Side-chain preferences of a nanobody against a Devosiaceae DUF982 protein

A binder to this site on the DUF982 domain-containing protein from Devosiaceae faces a mixed chemical surface. Nonpolar side chains lie among lysines and acidic residues on a largely helical face, so covering the former risks taking water away from the latter. The structures and binding effects described here all come from computation rather than experiment.

Target sequence: MLDAIHTWDNPVIISLGGEQVIVRTPAQARNVLLLDWPAERSDKHKIASGLCKAAMEGDDPGPSYWAFIEATLEAGIFVK

Starting nanobody (VHH): EVQLVESGGGLVQAGGSLRLSCAASGFTDSSSMFGWYRQAPGKQRVVVASIFSGNRTYYPDSVKGRFTISRDNAKNTVYLQMNSLKPEDTAVYYCAKYEVSDDYLVIHWGQGTQVTVSS

Modelled complex:
């Protein structure tokens, strides 16, 4: 029965191509990491992608939230 | 090669405290991302604390306010302070290091330390 979109308690807002994008779920974050990433795929990027995947597969989404923030800070796209 | 050695587990009465330590070696500090997980018999291993490079921390609701993860970068040691322990906290506790191998996340695990909380 579970609609298994694990939503983070707080969204992450990032800047992509001059536009602000609101990221609310590990699935959305993984799409950004894999499809729209504007920087090098660093270790932080890869850890974030893996933790988002784990959250999509049923693990606690909490670690993915902070890992995504760390990756976006390194890439210079984190807004709030 | 990454090595993680946990210590500090044991038997404690409900309401008591324990401090777990994890001596970590064989990696660089570039990712500096660690966690504590626990596994009760017949259950899956689940996160109880994570710490990230900016000292950002995560705790699930079941332990929030009772458990505190911290890090001493000079000693390459990660700690878990566990207060107000309950019988349901009984589990093997594992230190974990988040790392990348061949473009993918790999979680390195210690051998675990038993925590038993008696009522």
């Amino acid at each position: 029965m579970l609609d298994a979109i694990h939503t983070w308690d707080n969204p992450v807002i990032i800047s992509l191509g001059g536009e602000q994008v609101i990221v609310r779920t590990p699935a959305q974050a993984r799409n950004v990491l894999l499809l729209d990433w504007p920087a090098e795929r660093s270790d932080k990027h890869k850890i974030a992608s893996g933790l988002c995947k784990a959250a999509m597969e049923g693990d606690d989404p909490g670690p993915s939230y902070w890992a995504f923030i760390e990756a976006t800070l390194e890439a210079g796209i984190f807004v709030k | 090669e990454v090595q993680l050695v946990e210590s500090g587990g044991g038997l404690v009465q409900a309401g008591g405290s324990l401090r777990l330590s994890c001596a970590a070696s064989g990696f660089t500090d570039s990712s500096s991302m660690f966690g504590w997980y626990r596994q009760a018999p017949g259950k899956q291993r689940v996160v109880v604390a994570s710490i990230f490079s900016g000292n950002r921390t995560y705790y699930p609701d079941s332990v929030k306010g009772r458990f505190t993860i911290s890090r001493d970068n000079a000693k390459n040691t990660v700690y878990l302070q566990m207060n107000s322990l309950k019988p349901e906290d009984t589990a093997v506790y594992y230190c974990a290091k988040y790392e990348v191998s061949d473009d993918y996340l790999v979680i390195h695990w210690g051998q675990g330390t038993q925590v038993t909380v008696s009522s």

Numbering runs sequentially along each chain and follows no antibody scheme. In the starting model, the binder's CDR2 loop meets target Asp60, Gly62, Pro63, Trp66, Ala67 and Glu70. CDR3 lies along the target helix bearing Asp43, Lys46, Ile47, Gly50 and Leu51, while CDR1 reaches target Lys44, Ile47 and Glu70. Each round edits the baseline, the best design so far, and is compared with it.

Round 1. Arginine in place of Tyr58 in CDR2 gives a large predicted loss. The tyrosine hydrogen-bonds to target Asp60 and rests against Gly62 and Pro63, whereas the variant cannot be placed reliably on the target. Arginine might seem a natural partner for an aspartate, but its flexible, charged chain is probably a poor substitute for a ring lying against glycine and proline.

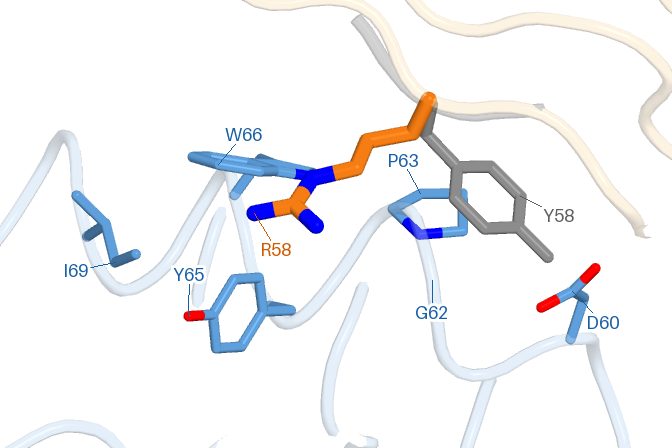
Arginine (orange) in place of Tyr58 (gray), overlaid on the baseline pose, with target residues including Asp60, Gly62 and Pro63 in blue. The close-ups each come from a single predicted structure, whose polar contacts are dashed; the text counts only contacts that most of the models share.

Round 2. With arginine in place of Ser53 and serine in place of Tyr58, both in CDR2, the modelled interface deteriorates sharply. Ser53 hydrogen-bonds to target Glu70 through backbone and side chain, and no dependable binding arrangement emerges after the edits. Crowding near Glu70 and removal of the tyrosine ring are both plausible causes.

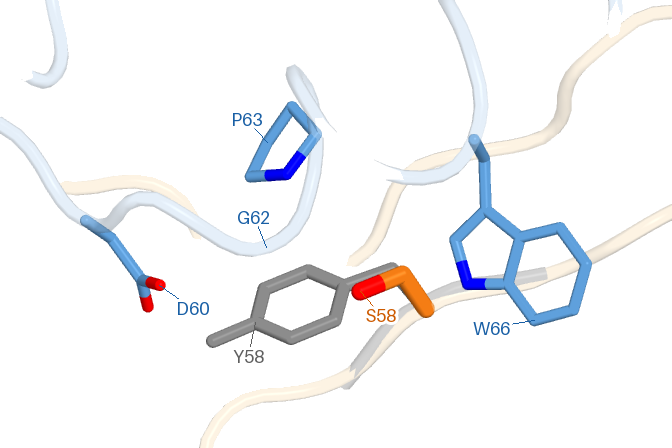
Serine in place of Tyr58, overlaid on the baseline pose near target Asp60, Gly62, Pro63 and Trp66.

Round 3. Lysine in place of Ser50 in CDR2 comes out far behind in the prediction. The serine only grazes target Pro63, and the lysine variant's placement is uncertain. A position with little direct contact may still have no room for a long, charged side chain.

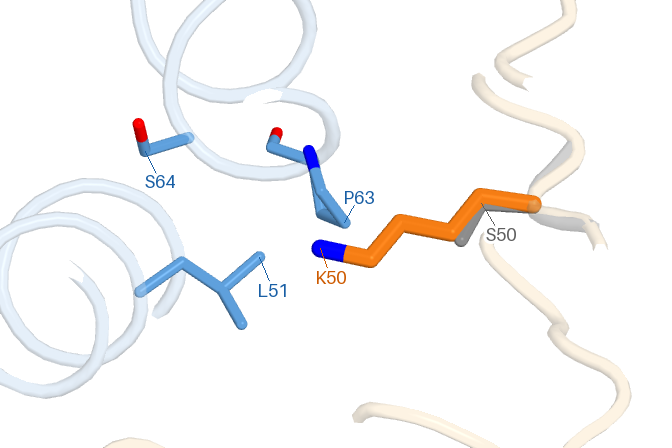
Lysine in place of Ser50, overlaid on the baseline pose near target Leu51, Pro63 and Ser64.

Round 4. Histidine in place of Val100 in CDR3 makes a poorer predicted binder. Valine sits against target Asp43, Lys46 and Ile47; histidine adds a hydrogen bond to Asp43 but leaves Ile47. Binder Leu105 also loses target Ile47, binder Asp103 its packing against target Lys46, and binder Ser53 its backbone bond to target Glu70. The new bond apparently does not repay the disturbed fit.

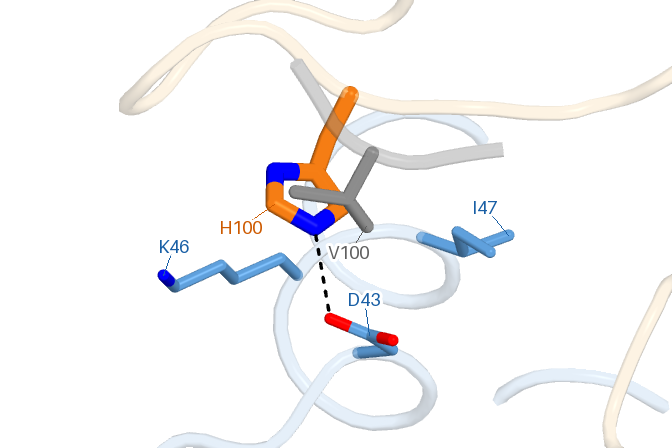
Histidine in place of Val100, beside target Asp43, Lys46 and Ile47.

Round 5. Serine in place of Glu99 in CDR3 gives a predicted gain and is carried forward. Both residues merely brush target Ile47, so the contacts do not explain the result. Removing a charge near the interface may lower the cost of shedding water, or the smaller residue may suit the loop's shape.

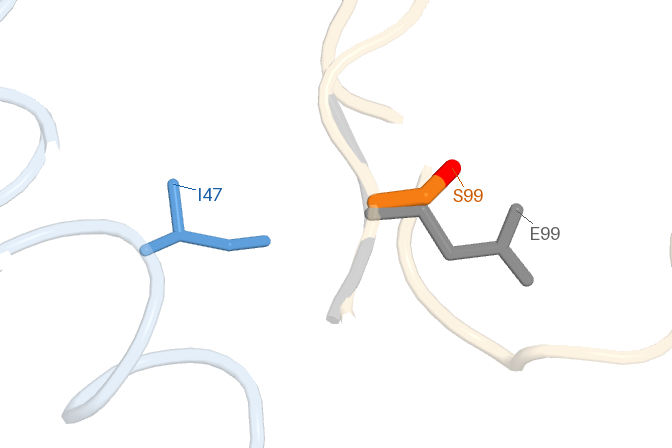
Serine in place of Glu99, beside target Ile47.

Round 6. With isoleucine in place of Ser31 in CDR1 and phenylalanine in place of Leu105 in CDR3, the modelled interface improves, and both edits enter the baseline. Where serine scarcely reaches target Ile47, isoleucine lies against Asp43, Lys44 and Ile47. Phenylalanine keeps leucine's contacts with target Ile47, Gly50 and Leu51. Fuller nonpolar coverage of this helix is a likely reason, though neither edit can be credited alone.

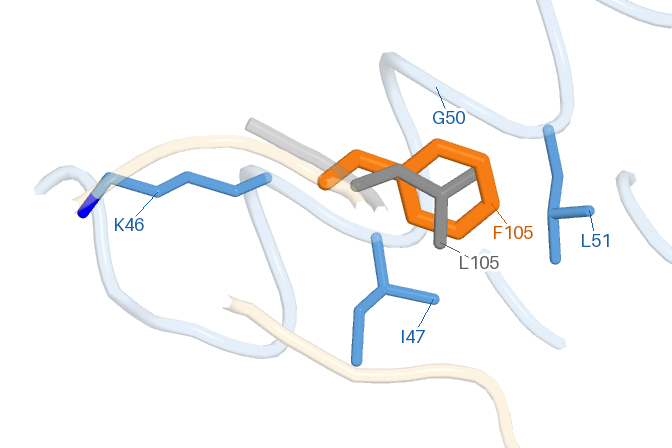
Phenylalanine in place of Leu105, beside target Lys46, Ile47, Gly50 and Leu51.

Round 7. Glutamine in place of Tyr58 and glutamate in place of Val100 make a much poorer predicted binder. No reliable complex is obtained, leaving the new contacts unknown. Glutamine can hydrogen-bond but has no ring to set against target Pro63, and glutamate brings a charge to where valine covers target Ile47. Either could be responsible.

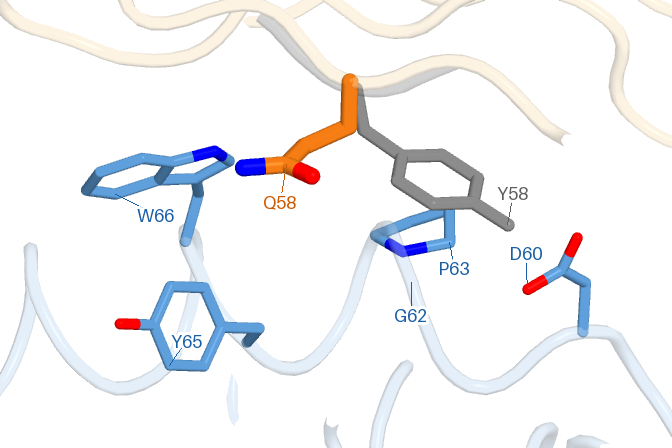
Glutamine in place of Tyr58, overlaid on the baseline pose near target Asp60, Gly62 and Pro63.

Round 8. Valine in place of Ile31 in CDR1 leaves the prediction about level, and isoleucine stays. The shorter side chain still touches target Asp43 and Ile47 but no longer reaches Lys44, which suggests that this last contact contributes little.

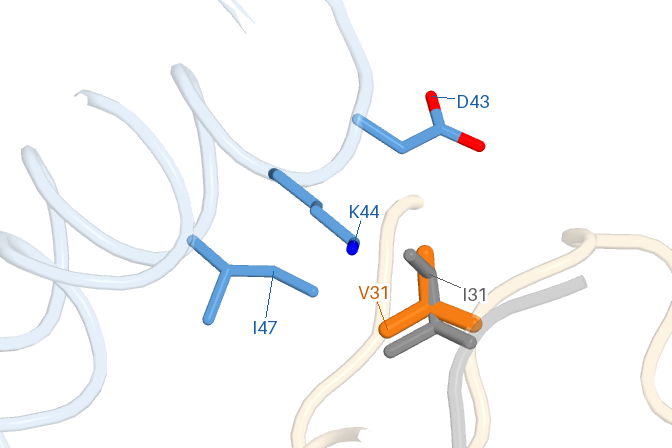
Valine in place of Ile31, beside target Asp43, Lys44 and Ile47.

Round 9. Phenylalanine in place of Tyr58, together with aspartate in place of Tyr98 in CDR3, brings a large predicted loss. The variant has no trustworthy position on the target. Phenylalanine lacks the hydroxyl for bonding to target Asp60, while aspartate replaces a ring resting on target Leu51 with a small, charged group. The paired edits leave the value of the hydroxyl unresolved.

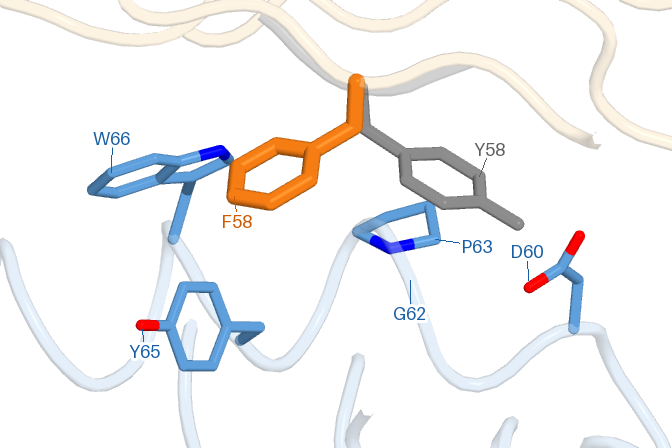
Phenylalanine in place of Tyr58, overlaid on the baseline pose near target Asp60, Gly62 and Pro63.

Round 10. A variant with tyrosine in place of Asp29 in CDR1 and valine in place of Tyr58 comes out behind in the prediction. Position 29 makes no lasting contact in either form. Valine keeps target Gly62 and Pro63 and adds Trp66, but gives up both packing and hydrogen bonding with Asp60. That loss is the likelier cause, with nonpolar packing perhaps preserving part of the tyrosine's role.

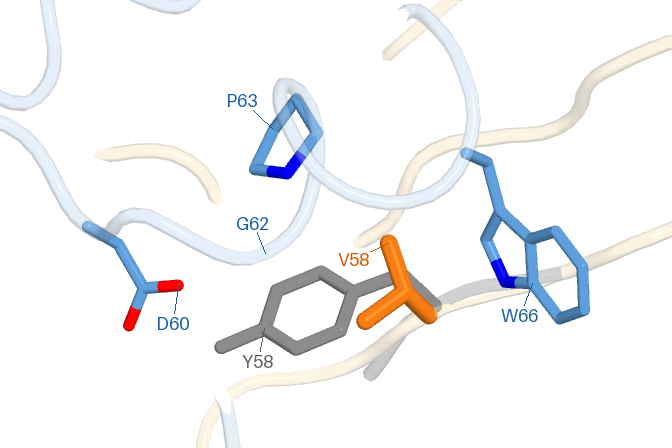
Valine in place of Tyr58, beside target Asp60, Gly62, Pro63 and Trp66.

Round 11. Threonine in place of Ile31 and glutamate in place of Tyr104 in CDR3 yield no clear predicted change, and neither is kept. Threonine retains target Ile47 but loses Asp43 and Lys44, while position 104 has no consistent partner before or after. Binder Asp29 comes near the like-charged target Asp43, and binder Ser53 loses a hydrogen bond to target Glu70. These apparent costs are not reflected in the outcome.

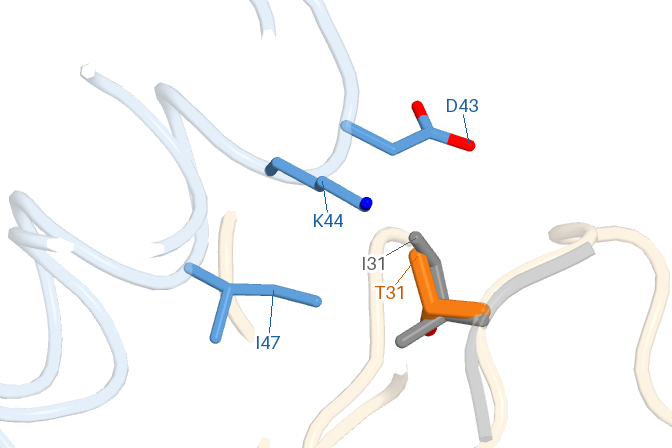
Threonine in place of Ile31, beside target Asp43, Lys44 and Ile47.

Round 12. With threonine in place of Arg56 in CDR2, the modelled interface holds roughly even, so the baseline stands. Threonine keeps contact with target Trp66 but forfeits the salt bridge to Glu70. Binder Tyr58 gains packing against that tryptophan as binder Thr57 loses its backbone bond to it, and binder Phe52 parts from target Glu70. The salt bridge may be worth little, as is common when water competes for both charges.

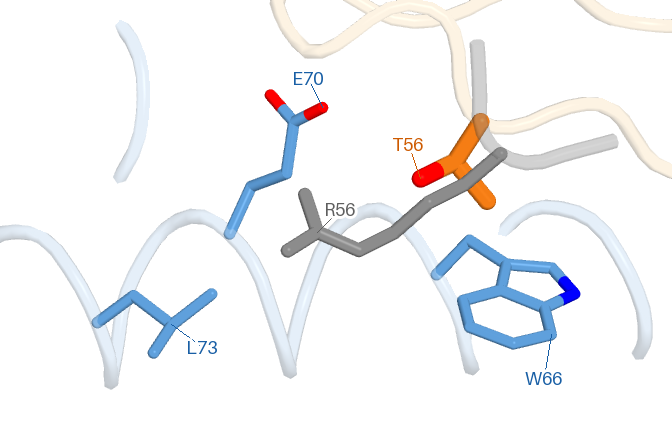
Threonine in place of Arg56, beside target Trp66, Glu70 and Leu73.

Round 13. Asparagine in place of Asp29 in CDR1 makes a comparable predicted binder and is not adopted. Aspartate has no stable contact, and the neutral amide only skims target Asp43. Any repulsion between the two aspartates therefore seems minor.

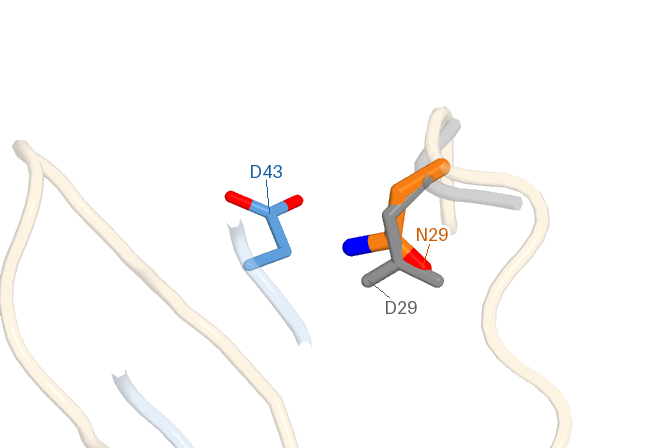
Asparagine in place of Asp29, beside target Asp43.

Round 14. Isoleucine in place of Arg56 and histidine in place of Val100 give a predicted loss. Isoleucine touches target Trp66 and Glu70 without a salt bridge, and histidine again trades target Ile47 for a hydrogen bond to Asp43. Among other shifts, binder Tyr98 picks up target Ile47, while CDR1 loses packing against target Lys44 and Glu70. Rounds 4 and 12 point to histidine as the probable cause.

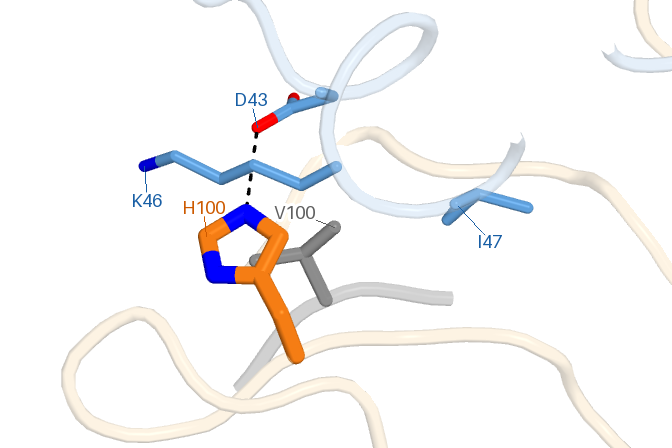
Histidine in place of Val100, beside target Asp43, Lys46 and Ile47.

Round 15. Methionine in place of Phe52 in CDR2 comes out about even in the prediction, and phenylalanine remains. Methionine preserves contact with target Pro63, Trp66, Ala67 and Glu70, though not Leu51. Binder Ser50 settles against target Pro63, and a backbone bond from binder Gly54 to target Glu70 appears as a bond from binder Ser53 disappears. Nonpolar bulk seems to matter more here than aromaticity.

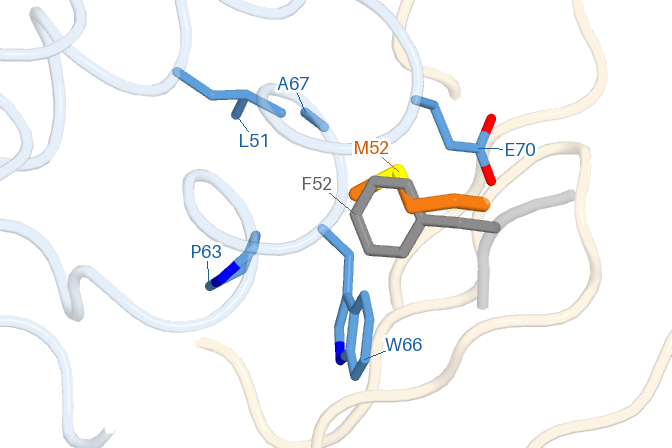
Methionine in place of Phe52, beside target Leu51, Pro63, Trp66, Ala67 and Glu70.

Round 16. Valine in place of Asp29 and methionine in place of Phe34, both in CDR1, leave predicted binding essentially unchanged and are not retained. Neither position engages the target consistently before or after. Binder Ile31 nevertheless loses its contacts with target Asp43, Lys44 and Ile47, suggesting that these are dispensable in this variant.

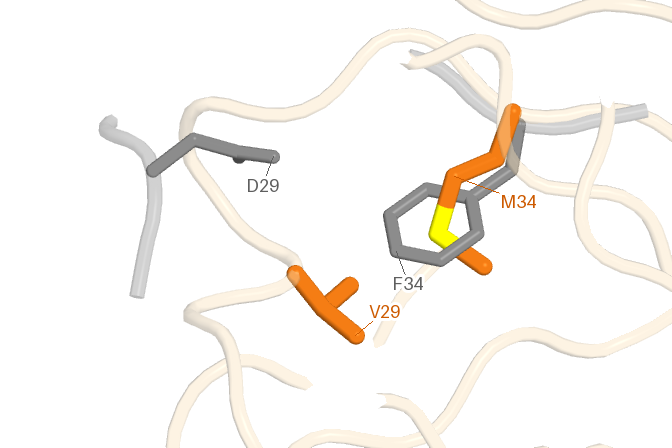
Valine in place of Asp29 and methionine in place of Phe34, with the baseline binder overlaid on the new pose and no target residue close enough to show.

Round 17. With valine in place of Phe105 in CDR3, the modelled interface deteriorates severely. Valine still meets target Ile47 and Gly50 but falls short of Leu51. Binder Ile31 and Met33 both lose target Lys44, and Met33 also loses target Glu70. Glycine leaves a hollow on a helix surface, and a large side chain may be needed to fill it and keep the neighboring loops seated.

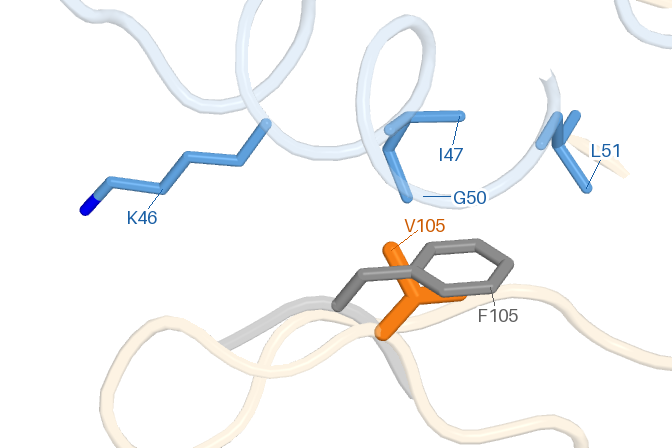
Valine in place of Phe105, beside target Lys46, Ile47, Gly50 and Leu51.

The best design overall is the baseline from round 6, with isoleucine in place of Ser31, serine in place of Glu99 and phenylalanine in place of Leu105. It is a far better predicted binder than the starting nanobody, and its interface is modelled with confidence.

Final sequence: EVQLVESGGGLVQAGGSLRLSCAASGFTDSISMFGWYRQAPGKQRVVVASIFSGNRTYYPDSVKGRFTISRDNAKNTVYLQMNSLKPEDTAVYYCAKYSVSDDYFVIHWGQGTQVTVSS

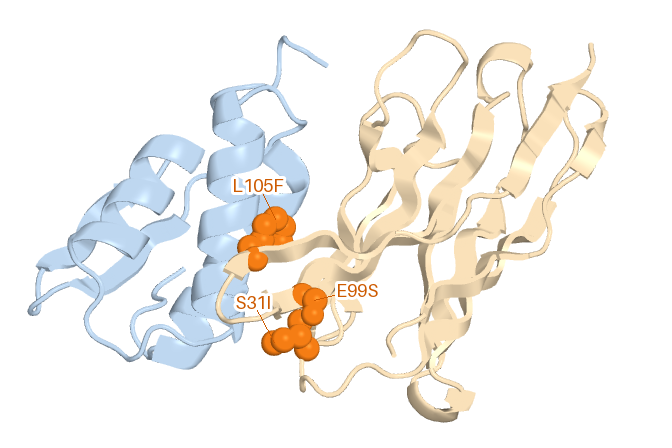
The final complex, with the target pale blue, the binder pale orange and the edited side chains Ile31, Ser99 and Phe105 as orange spheres.

For this target, the predictions favor nonpolar coverage of the surfaces around its Ile47 and Pro63, bordered by hydrogen bonds to its acidic residues. In CDR3, that means a large hydrophobic residue at position 105 spanning target Ile47, Gly50 and Leu51, a compact nonpolar valine at 100, and serine rather than glutamate at 99. In CDR2, they favor Tyr58, which combines packing on target Gly62 and Pro63 with a bond to Asp60, along with phenylalanine or methionine at 52 and a small residue at 50. Binder Met33, Val47, Ser53, Thr57, Tyr98 and Asp103 also make contacts, although none is tested alone. Positions 29, 31 and 56 appear more permissive. The predictions argue against shrinking position 105 to valine, replacing Tyr58, introducing lysine at 50, or exchanging the nonpolar fit at 100 for a polar contact.